Client: The target is a urea ABC transporter ATP-binding protein from Bacillota: MMQVNDISVSYGAGPIVSHVSFEVVPEDKLIILGRNGVGKTTLLKGIMGILAIKGSLNFNNENITGYSTSQRSRCGLAYVPQGREIFPDLTVEENLQMGALSHPVHFKDKLAEVLEYFPILTEHMKRKGGVLSGGQQQQLAIARAFMGDPSILMLDEPTEGIQPNIVSHISSILTRYHQEKHVPLIVVEQNLKFARRLGNKFLIIQKGTIVAAGPIENLTNEVSIRYLSV

The starting binder is this nanobody: QVQLQESGGGLVQPGGSLRLSCAASGFEFSSRFMYWVRQAPEKGLEWVSTIWDDGSNTYYKDSVKGRFTVSRDNAKNTLYLQMNSLKPEDAAQYYCATILIIEAQQFYRGQGTQVTVSS

Predicted complex (target, then binder):
């Protein structure tokens, strides 16, 4: 269980997050929605310890507010950045290996397990990540995060620029992973079809604050028009 | 600016020993996991060893376990690899490395130091 208590995050002259509070329980697939530039990525970077925060952050009854990114990773926090940030000059196998470097015990067994979620990667193990299609790169980025055996998985716009059939596939993989591994998800997104397909809970951020929240059933067309349209 | 500078490589005979050092700067060394990786000519990057931020856990590739020892001195921002009983297959360019997320997730390594084992 994660508790985000009154968190504020600054990021240079860009958008800031102010006084954000919410909880994540093991059953949650939380979708965080909002327009570009309202602080969604900044919030995830604050939770991951990449950016300094005010407020407090608890994970599994431990106060992690002062923890470094490495210490939060030891607690099981994992982050898939926006932009399919794979290592383009490393092979698929090397990219996957990098996901397990902090705890590389039983790498072969973990790799076999992860490739069952992403069988397309098996065909490309010796190819460099940079030559993969955008959809394959996104699957590689998520697979790399699975290699770390996370206790909570945070994804930043995982469907950006991805073909609809691949988006559907990613949704199915994440749903199955959540169910089988009991890993809650926090997903920053703008794709409402993906959000409704994957998520069971939502938040909407506007101008750095939460303006709407609830079970995904409450994310109606009226709510999305009110808070998410230009 | 993240900087990693390896040293201590050289030419040794089979069965010999070397101690590699890596001076780190530009990031909070004591809060980061550190890695040794190596690359032989025309081969991919190969993981060798991992040490946690506080040194509490270490891990080794099976082929070097028992021969190599990773350590760190967080007061000096320095990573070490003691390599004993060196074999020809250990010959490679050795890099110290870390993974950071600043603006983007990046794999950082130094220029490396060459280890050559004469046959």
């Amino acid at each position: 269980m994660m508790q985000v208590n009154d968190i504020s995050v600054s990021y240079g002259a860009g958008p800031i997050v102010s006084h954000v509070s919410f909880e994540v329980v093991p059953e949650d697939k939380l979708i965080i929605l909002g327009r570009n530039g309202v602080g969604k990525t900044t919030l995830l970077k604050g939770i991951m310890g990449i950016l300094a925060i005010k407020g407090s952050l608890n994970f599994n009854n431990e106060n992690i507010t002062g923890y470094s990114t490495s210490q939060r990773s030891r607690c099981g926090l994992a982050y898939v950045p926006q932009g399919r940030e794979i290592f383009p000059d490393l092979t698929v196998e090397e990219n996957l290996q990098m996901g397990a470097l902090s705890h590389p015990v039983h790498f072969k067994d973990k790799l076999a397990e992860v490739l069952e979620y992403f069988p397309i990667l098996t065909e490309h193990m010796k190819r460099k990540g940079g030559v993969l299609s955008g959809g394959q790169q996104q699957q590689l980025a998520i697979a790399r995060a699975f290699m770390g055996d996370p206790s909570i998985l945070m994804l930043d716009e995982p469907t950006e620029g991805i073909q609809p059939n691949i988006v559907s596939h990613i949704s199915s993989i994440l749903t199955r992973y959540h169910q089988e591994k009991h890993v809650p998800l926090i997903v920053v997104e703008q794709n409402l079809k993906f959000a409704r397909r994957l998520g069971n809970k939502f938040l909407i951020i506007q101008k750095g604050t939460i303006v709407a929240a609830g079970p995904i059933e409450n994310l109606t067309n009226e709510v999305s028009i009110r808070y998410l349209s230009v | 600016q993240v900087q990693l500078q390896e040293s201590g490589g050289g030419l040794v005979q089979p069965g010999g020993s070397l101690r590699l050092s890596c001076a780190a700067s530009g990031f909070e060394f004591s809060s980061r996991f550190m890695y040794w990786v190596r690359q032989a000519p025309e081969k991919g990057l190969e993981w060798v060893s991992t040490i946690w931020d506080d040194g509490s856990n270490t891990y080794y590739k099976d082929s070097v376990k028992g021969r190599f020892t990773v350590s760190r001195d967080n007061a000096k921002n320095t990573l070490y690899l003691q390599m004993n009983s060196l074999k020809p297959e250990d010959a490679a360019q050795y890099y110290c490395a870390t993974i950071l997320i600043i603006e983007a997730q990046q794999f950082y390594r130094g220029q490396g130091t060459q280890v050559t084992v004469s046959s």

Where do they meet?

Consultant: At a site made mostly of helices and loops. The binder's CDR1 and CDR2 cover target Ser70, Arg74 and the stretch from Leu101 to Val105, helped by framework Trp47. CDR3 reaches target Ile50, Tyr79, Glu85 and Phe87. Numbering is sequential along each chain, without an antibody scheme. All structures and binding outcomes here are computed predictions rather than measurements.

Client: Call the best design so far the reference. Binder Tyr35 rests against target Leu101. Does Tyr35 to His make a better binder?

Consultant: No, it is predicted to make a worse one. No reliable pose emerges, so I can only infer that the smaller, more polar ring covers that leucine poorly.

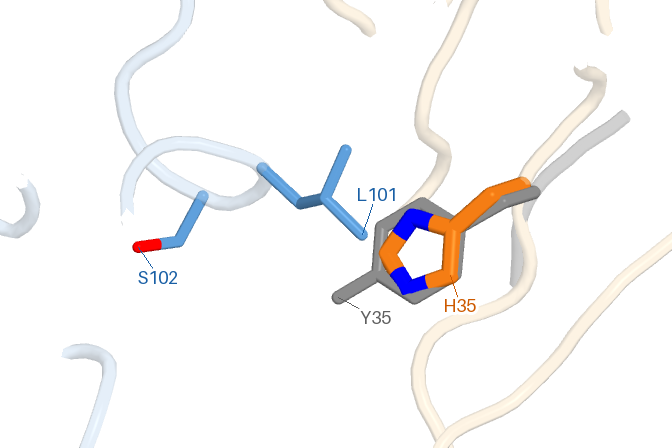
Tyr35 to His, with the old side chain gray, the new one orange, and target Leu101 and Ser102 blue. Throughout, dashed lines are the polar contacts of just the one model drawn; some don't hold up in repeat predictions, and the text doesn't count them.

Client: Asn57 in CDR2 has no stable contact with the target. How should Asn57 to Lys rank?

Consultant: Above the reference in predicted binding, so it is carried forward. Lysine finds no steady partner either, and binder Ser31 loses a backbone hydrogen bond to target Ser68. The contacts don't explain the gain.

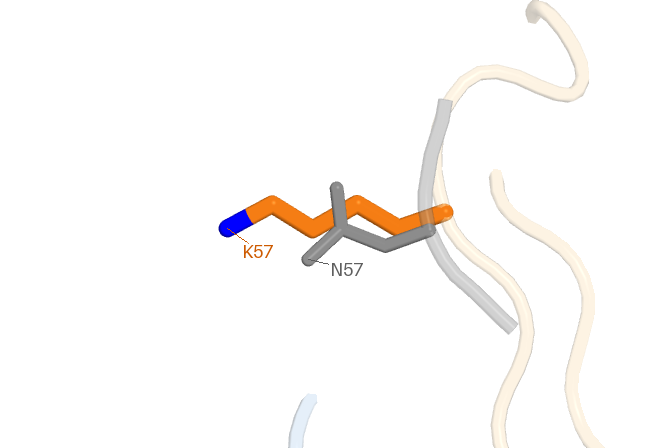
Asn57 to Lys, with no target residue near enough to draw.

Client: Would Tyr35 to Ile, at the CDR1 contact with target Leu101, be a gain or a loss?

Consultant: A predicted loss. Isoleucine still touches the leucine, but binder Ser31 and Phe33 lose contact with target Ser70, and binder Asp54 loses its salt bridge to target Arg74. Despite some new packing nearby, the shorter side chain seems to seat the loops less well.

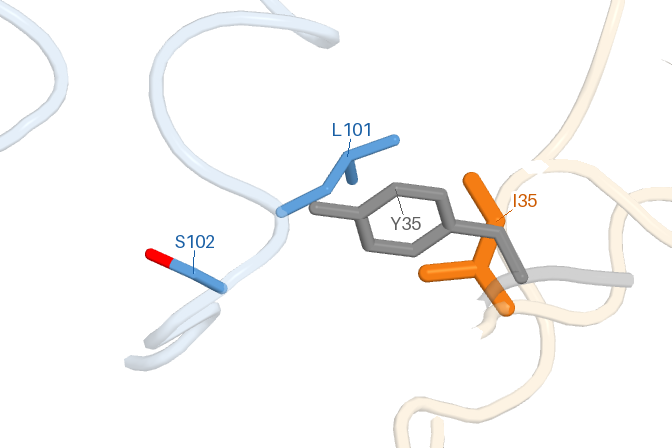
Tyr35 to Ile, with target Leu101 and Ser102.

Client: Arg32 in CDR1 only grazes target Thr69 and Ser70. Would the Arg32 to Asp variant outcompete the reference?

Consultant: Plausibly not; they look evenly matched in the predictions, and Arg32 stays. Aspartate adds a hydrogen bond to target Ser70, which may merely replace one with water.

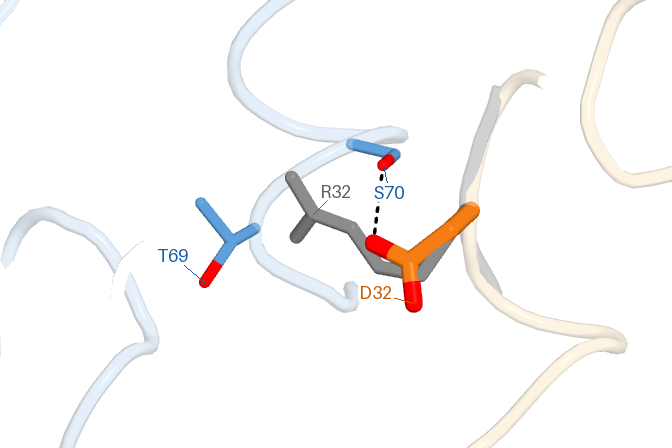
Arg32 to Asp, with target Thr69 and Ser70.

Client: Tyr59 in CDR2 lies along target His103, Pro104 and Val105, hydrogen bonding to the histidine. Does Tyr59 to Leu improve the binder?

Consultant: No, it is predicted to be far worse, with no trustworthy pose. Leucine has neither the flat ring nor the hydroxyl, and this target loop may need both.

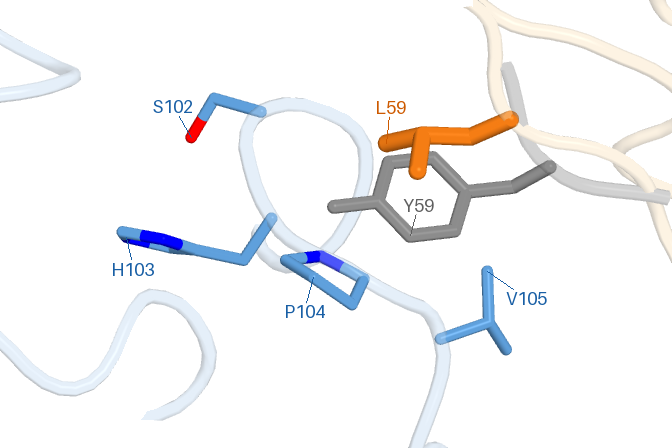
Tyr59 to Leu, with target Ser102 through Val105.

Client: Thr50 in CDR2 hydrogen bonds to the backbone of target Leu101, and Ala104 in CDR3 touches target Glu85. How should Thr50 to Trp with Ala104 to Arg rank?

Consultant: Far below the reference in modelled binding, and the binder's placement becomes uncertain. Enlarging two small residues may crowd the interface, but this trial cannot separate their effects.

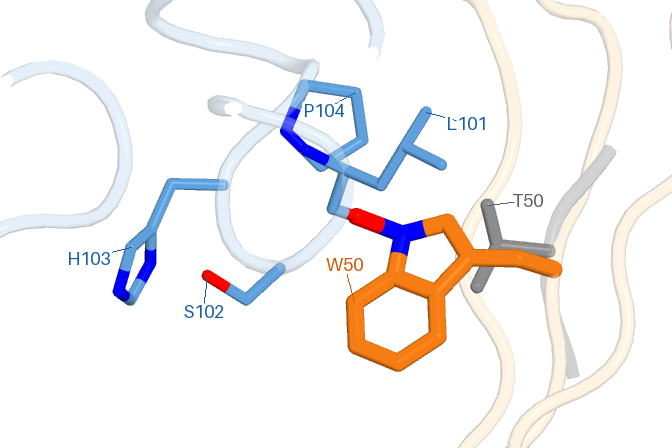
Thr50 to Trp, with target Leu101 through Pro104.

Client: Phe33 in CDR1 sits against target Ser70, Arg74 and Ser102. Would Phe33 to Tyr be a gain or a loss together with Tyr59 to Arg, which replaces the ring on the target's His103 loop?

Consultant: A large predicted loss, without a dependable pose. Losing binder Tyr59 could be enough, given the leucine result, though neither mutation is tested alone.

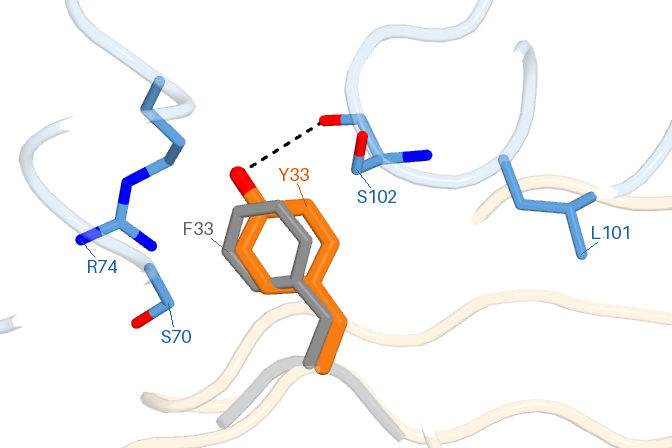
Phe33 to Tyr, with target Ser70, Arg74, Leu101 and Ser102.

Client: At that same CDR1 position, would Phe33 to Asp outcompete the reference?

Consultant: Yes, the prediction suggests it would, and it joins Lys57 in the reference. Asp33 makes a salt bridge to target Arg74, a hydrogen bond to target Ser102 and a backbone hydrogen bond to target Ser70. Binder Asp54 gives up its own bridge to that arginine, while binder Tyr35 gains a hydrogen bond to target Ser102. A carboxylate probably suits this polar, positively charged patch better than a ring.

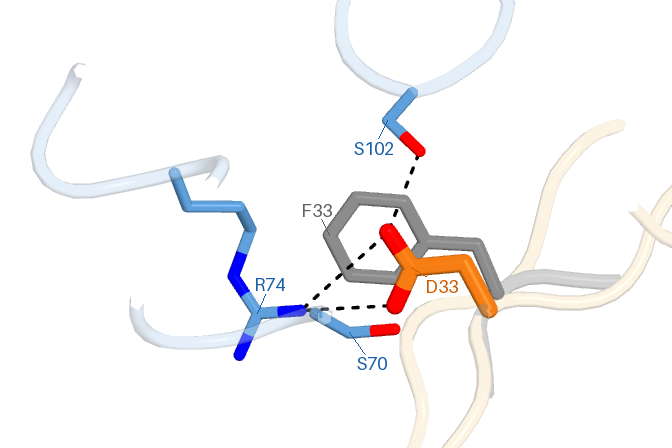
Phe33 to Asp, with target Ser70, Arg74 and Ser102.

Client: So binder Tyr35 now engages target Leu101 and Ser102. Does Tyr35 to Leu make a better binder?

Consultant: No, a far worse one is predicted. Leucine keeps the packing but cannot bond to the serine, and binder Tyr59 loses its hydrogen bond to target His103. Added CDR3 contacts with target Phe87 don't compensate. Tyrosine's combination of reach, ring and hydroxyl likely explains its lead over all three replacements.

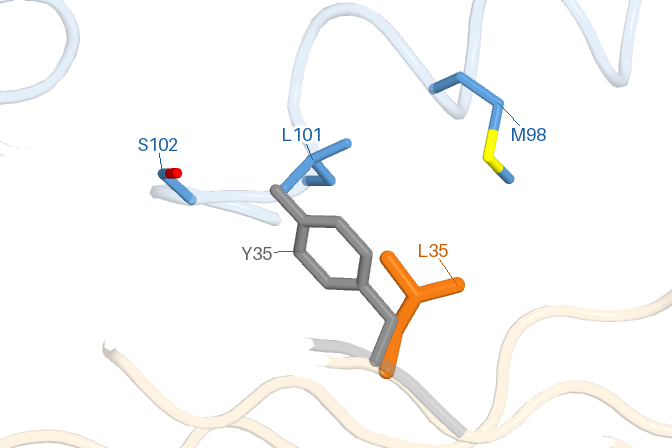
Tyr35 to Leu, with target Met98, Leu101 and Ser102.

Client: In CDR3, Ile101 touches target Ile50 and Tyr79. Binder Gln105 touches target Pro81, hydrogen bonds to target Arg144 and has a backbone hydrogen bond to target Glu85. Would Ile101 to Tyr with Gln105 to Leu be a gain or a loss?

Consultant: A computed gain, and both are kept. Tyr101 retains the old partners and adds target Lys45 and Pro81. Leu105 loses the arginine bond, keeps the other contacts and adds target Phe87. Broader nonpolar packing probably helps, though the credit belongs to the pair.

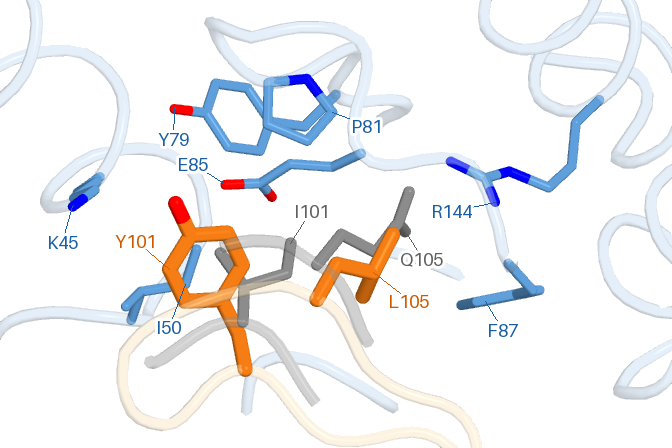
Ile101 to Tyr and Gln105 to Leu, with target Lys45, Ile50, Tyr79, Pro81, Glu85, Phe87 and Arg144.

Client: Trp52 in CDR2 leans on target Arg74 and hydrogen bonds to the backbone of target Ser102. Where should Trp52 to Ser rank?

Consultant: Below the reference, by prediction. Serine hardly reaches the arginine and loses the hydrogen bond, while binder Lys57 ends up near that arginine's like charge. Lost cover and repulsion may both contribute.

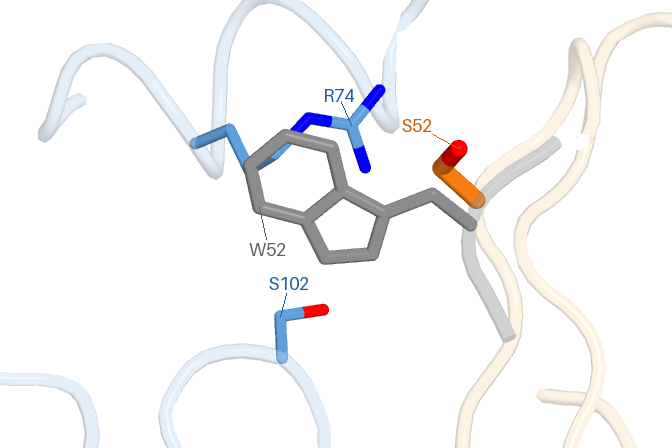
Trp52 to Ser, with target Arg74 and Ser102.

Client: Binder Tyr101 spans target Lys45, Ile50, Tyr79 and Pro81. Would Tyr101 to Val outcompete the reference?

Consultant: No, it is expected to lose by a wide margin. Valine reaches only target Ile50, suggesting that this surface needs a larger side chain.

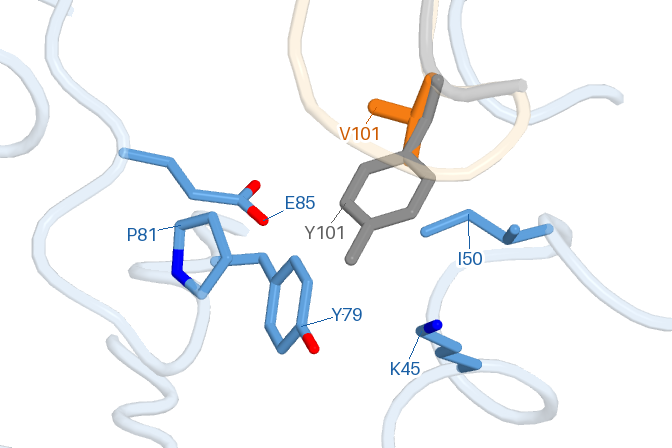
Tyr101 to Val, with target Lys45, Ile50, Tyr79, Pro81 and Glu85.

Client: Binder Arg32 skims target Thr69 and Ser70, while binder Trp52 engages target Arg74 and Ser102. Does Arg32 to Asn with Trp52 to Tyr make a better binder?

Consultant: No, predicted binding is about the same, so the reference stands. Asn32 just brushes target Ser70. Tyr52 loses the hydrogen bond but still covers the arginine, and binder Trp47 gains a backbone hydrogen bond to target Gln97. An aromatic ring may be what matters at 52, though the paired mutation leaves doubt.

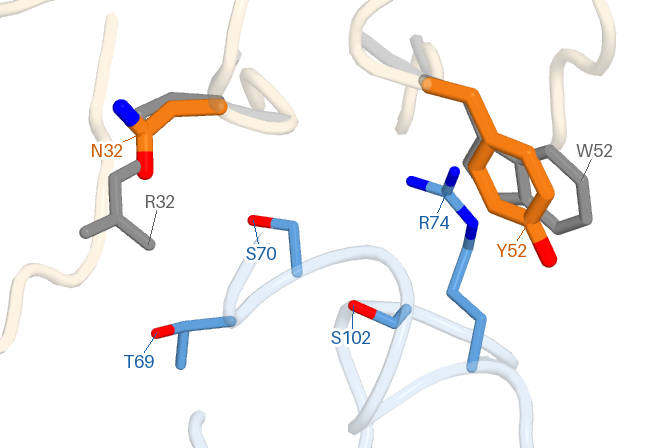
Arg32 to Asn and Trp52 to Tyr, with target Thr69, Ser70, Arg74 and Ser102.

Client: Binder Asp33 pairs with target Arg74 and bonds to target Ser102. Would Asp33 to His be a gain or a loss?

Consultant: A modelled loss. Histidine rests against target Ser70 and Arg74 without either bond, and binder Tyr35 also loses its bond to target Ser102. Binder Asp54 regains its salt bridge, but the negative charge seems more useful at 33.

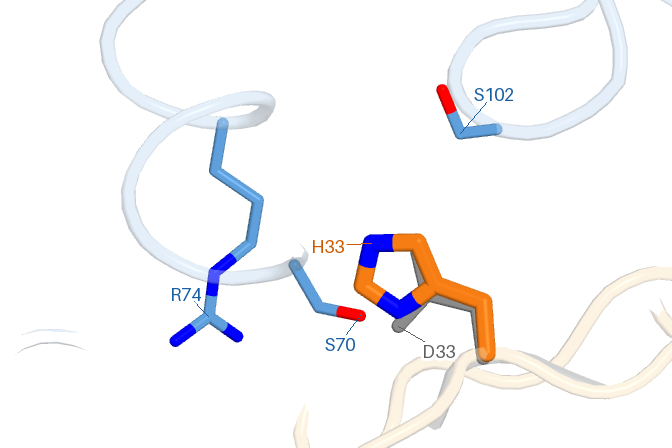
Asp33 to His, with target Ser70, Arg74 and Ser102.

Client: Which design ranks highest overall?

Consultant: The one carrying Phe33 to Asp, Asn57 to Lys, Ile101 to Tyr and Gln105 to Leu: QVQLQESGGGLVQPGGSLRLSCAASGFEFSSRDMYWVRQAPEKGLEWVSTIWDDGSKTYYKDSVKGRFTVSRDNAKNTLYLQMNSLKPEDAAQYYCATILYIEALQFYRGQGTQVTVSS

It is predicted to bind far better than the start, with a confidently modelled interface.

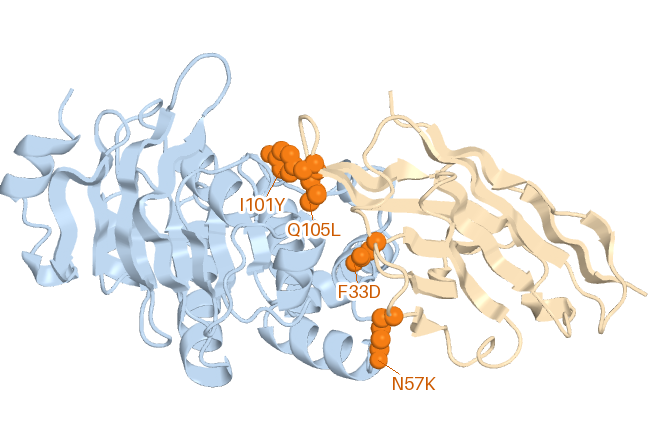
The final complex, with the target pale blue, the binder pale orange and the mutated side chains as orange spheres.

Client: What does this target want from a binder?

Consultant: Around target Arg74 and Ser102, the predictions favor aspartate at binder position 33 and an aromatic ring at 52, with binder Asp53 also pairing with the arginine. Along target Leu101 to Val105, they favor binder tyrosines at 35 and 59, which both pack and hydrogen bond. In CDR3 they favor Tyr101 with Leu105, covering target Ile50, Tyr79, Pro81 and Phe87, while binder Ile99 and Phe107 meet target Met98.

Binder Lys57 is favored for unclear reasons, and position 32 looks tolerant. The predictions argue against shrinking binder positions 52 or 101 to small side chains, replacing Tyr35 or Tyr59, trading Asp33 for a ring, or enlarging 50 and 104 together.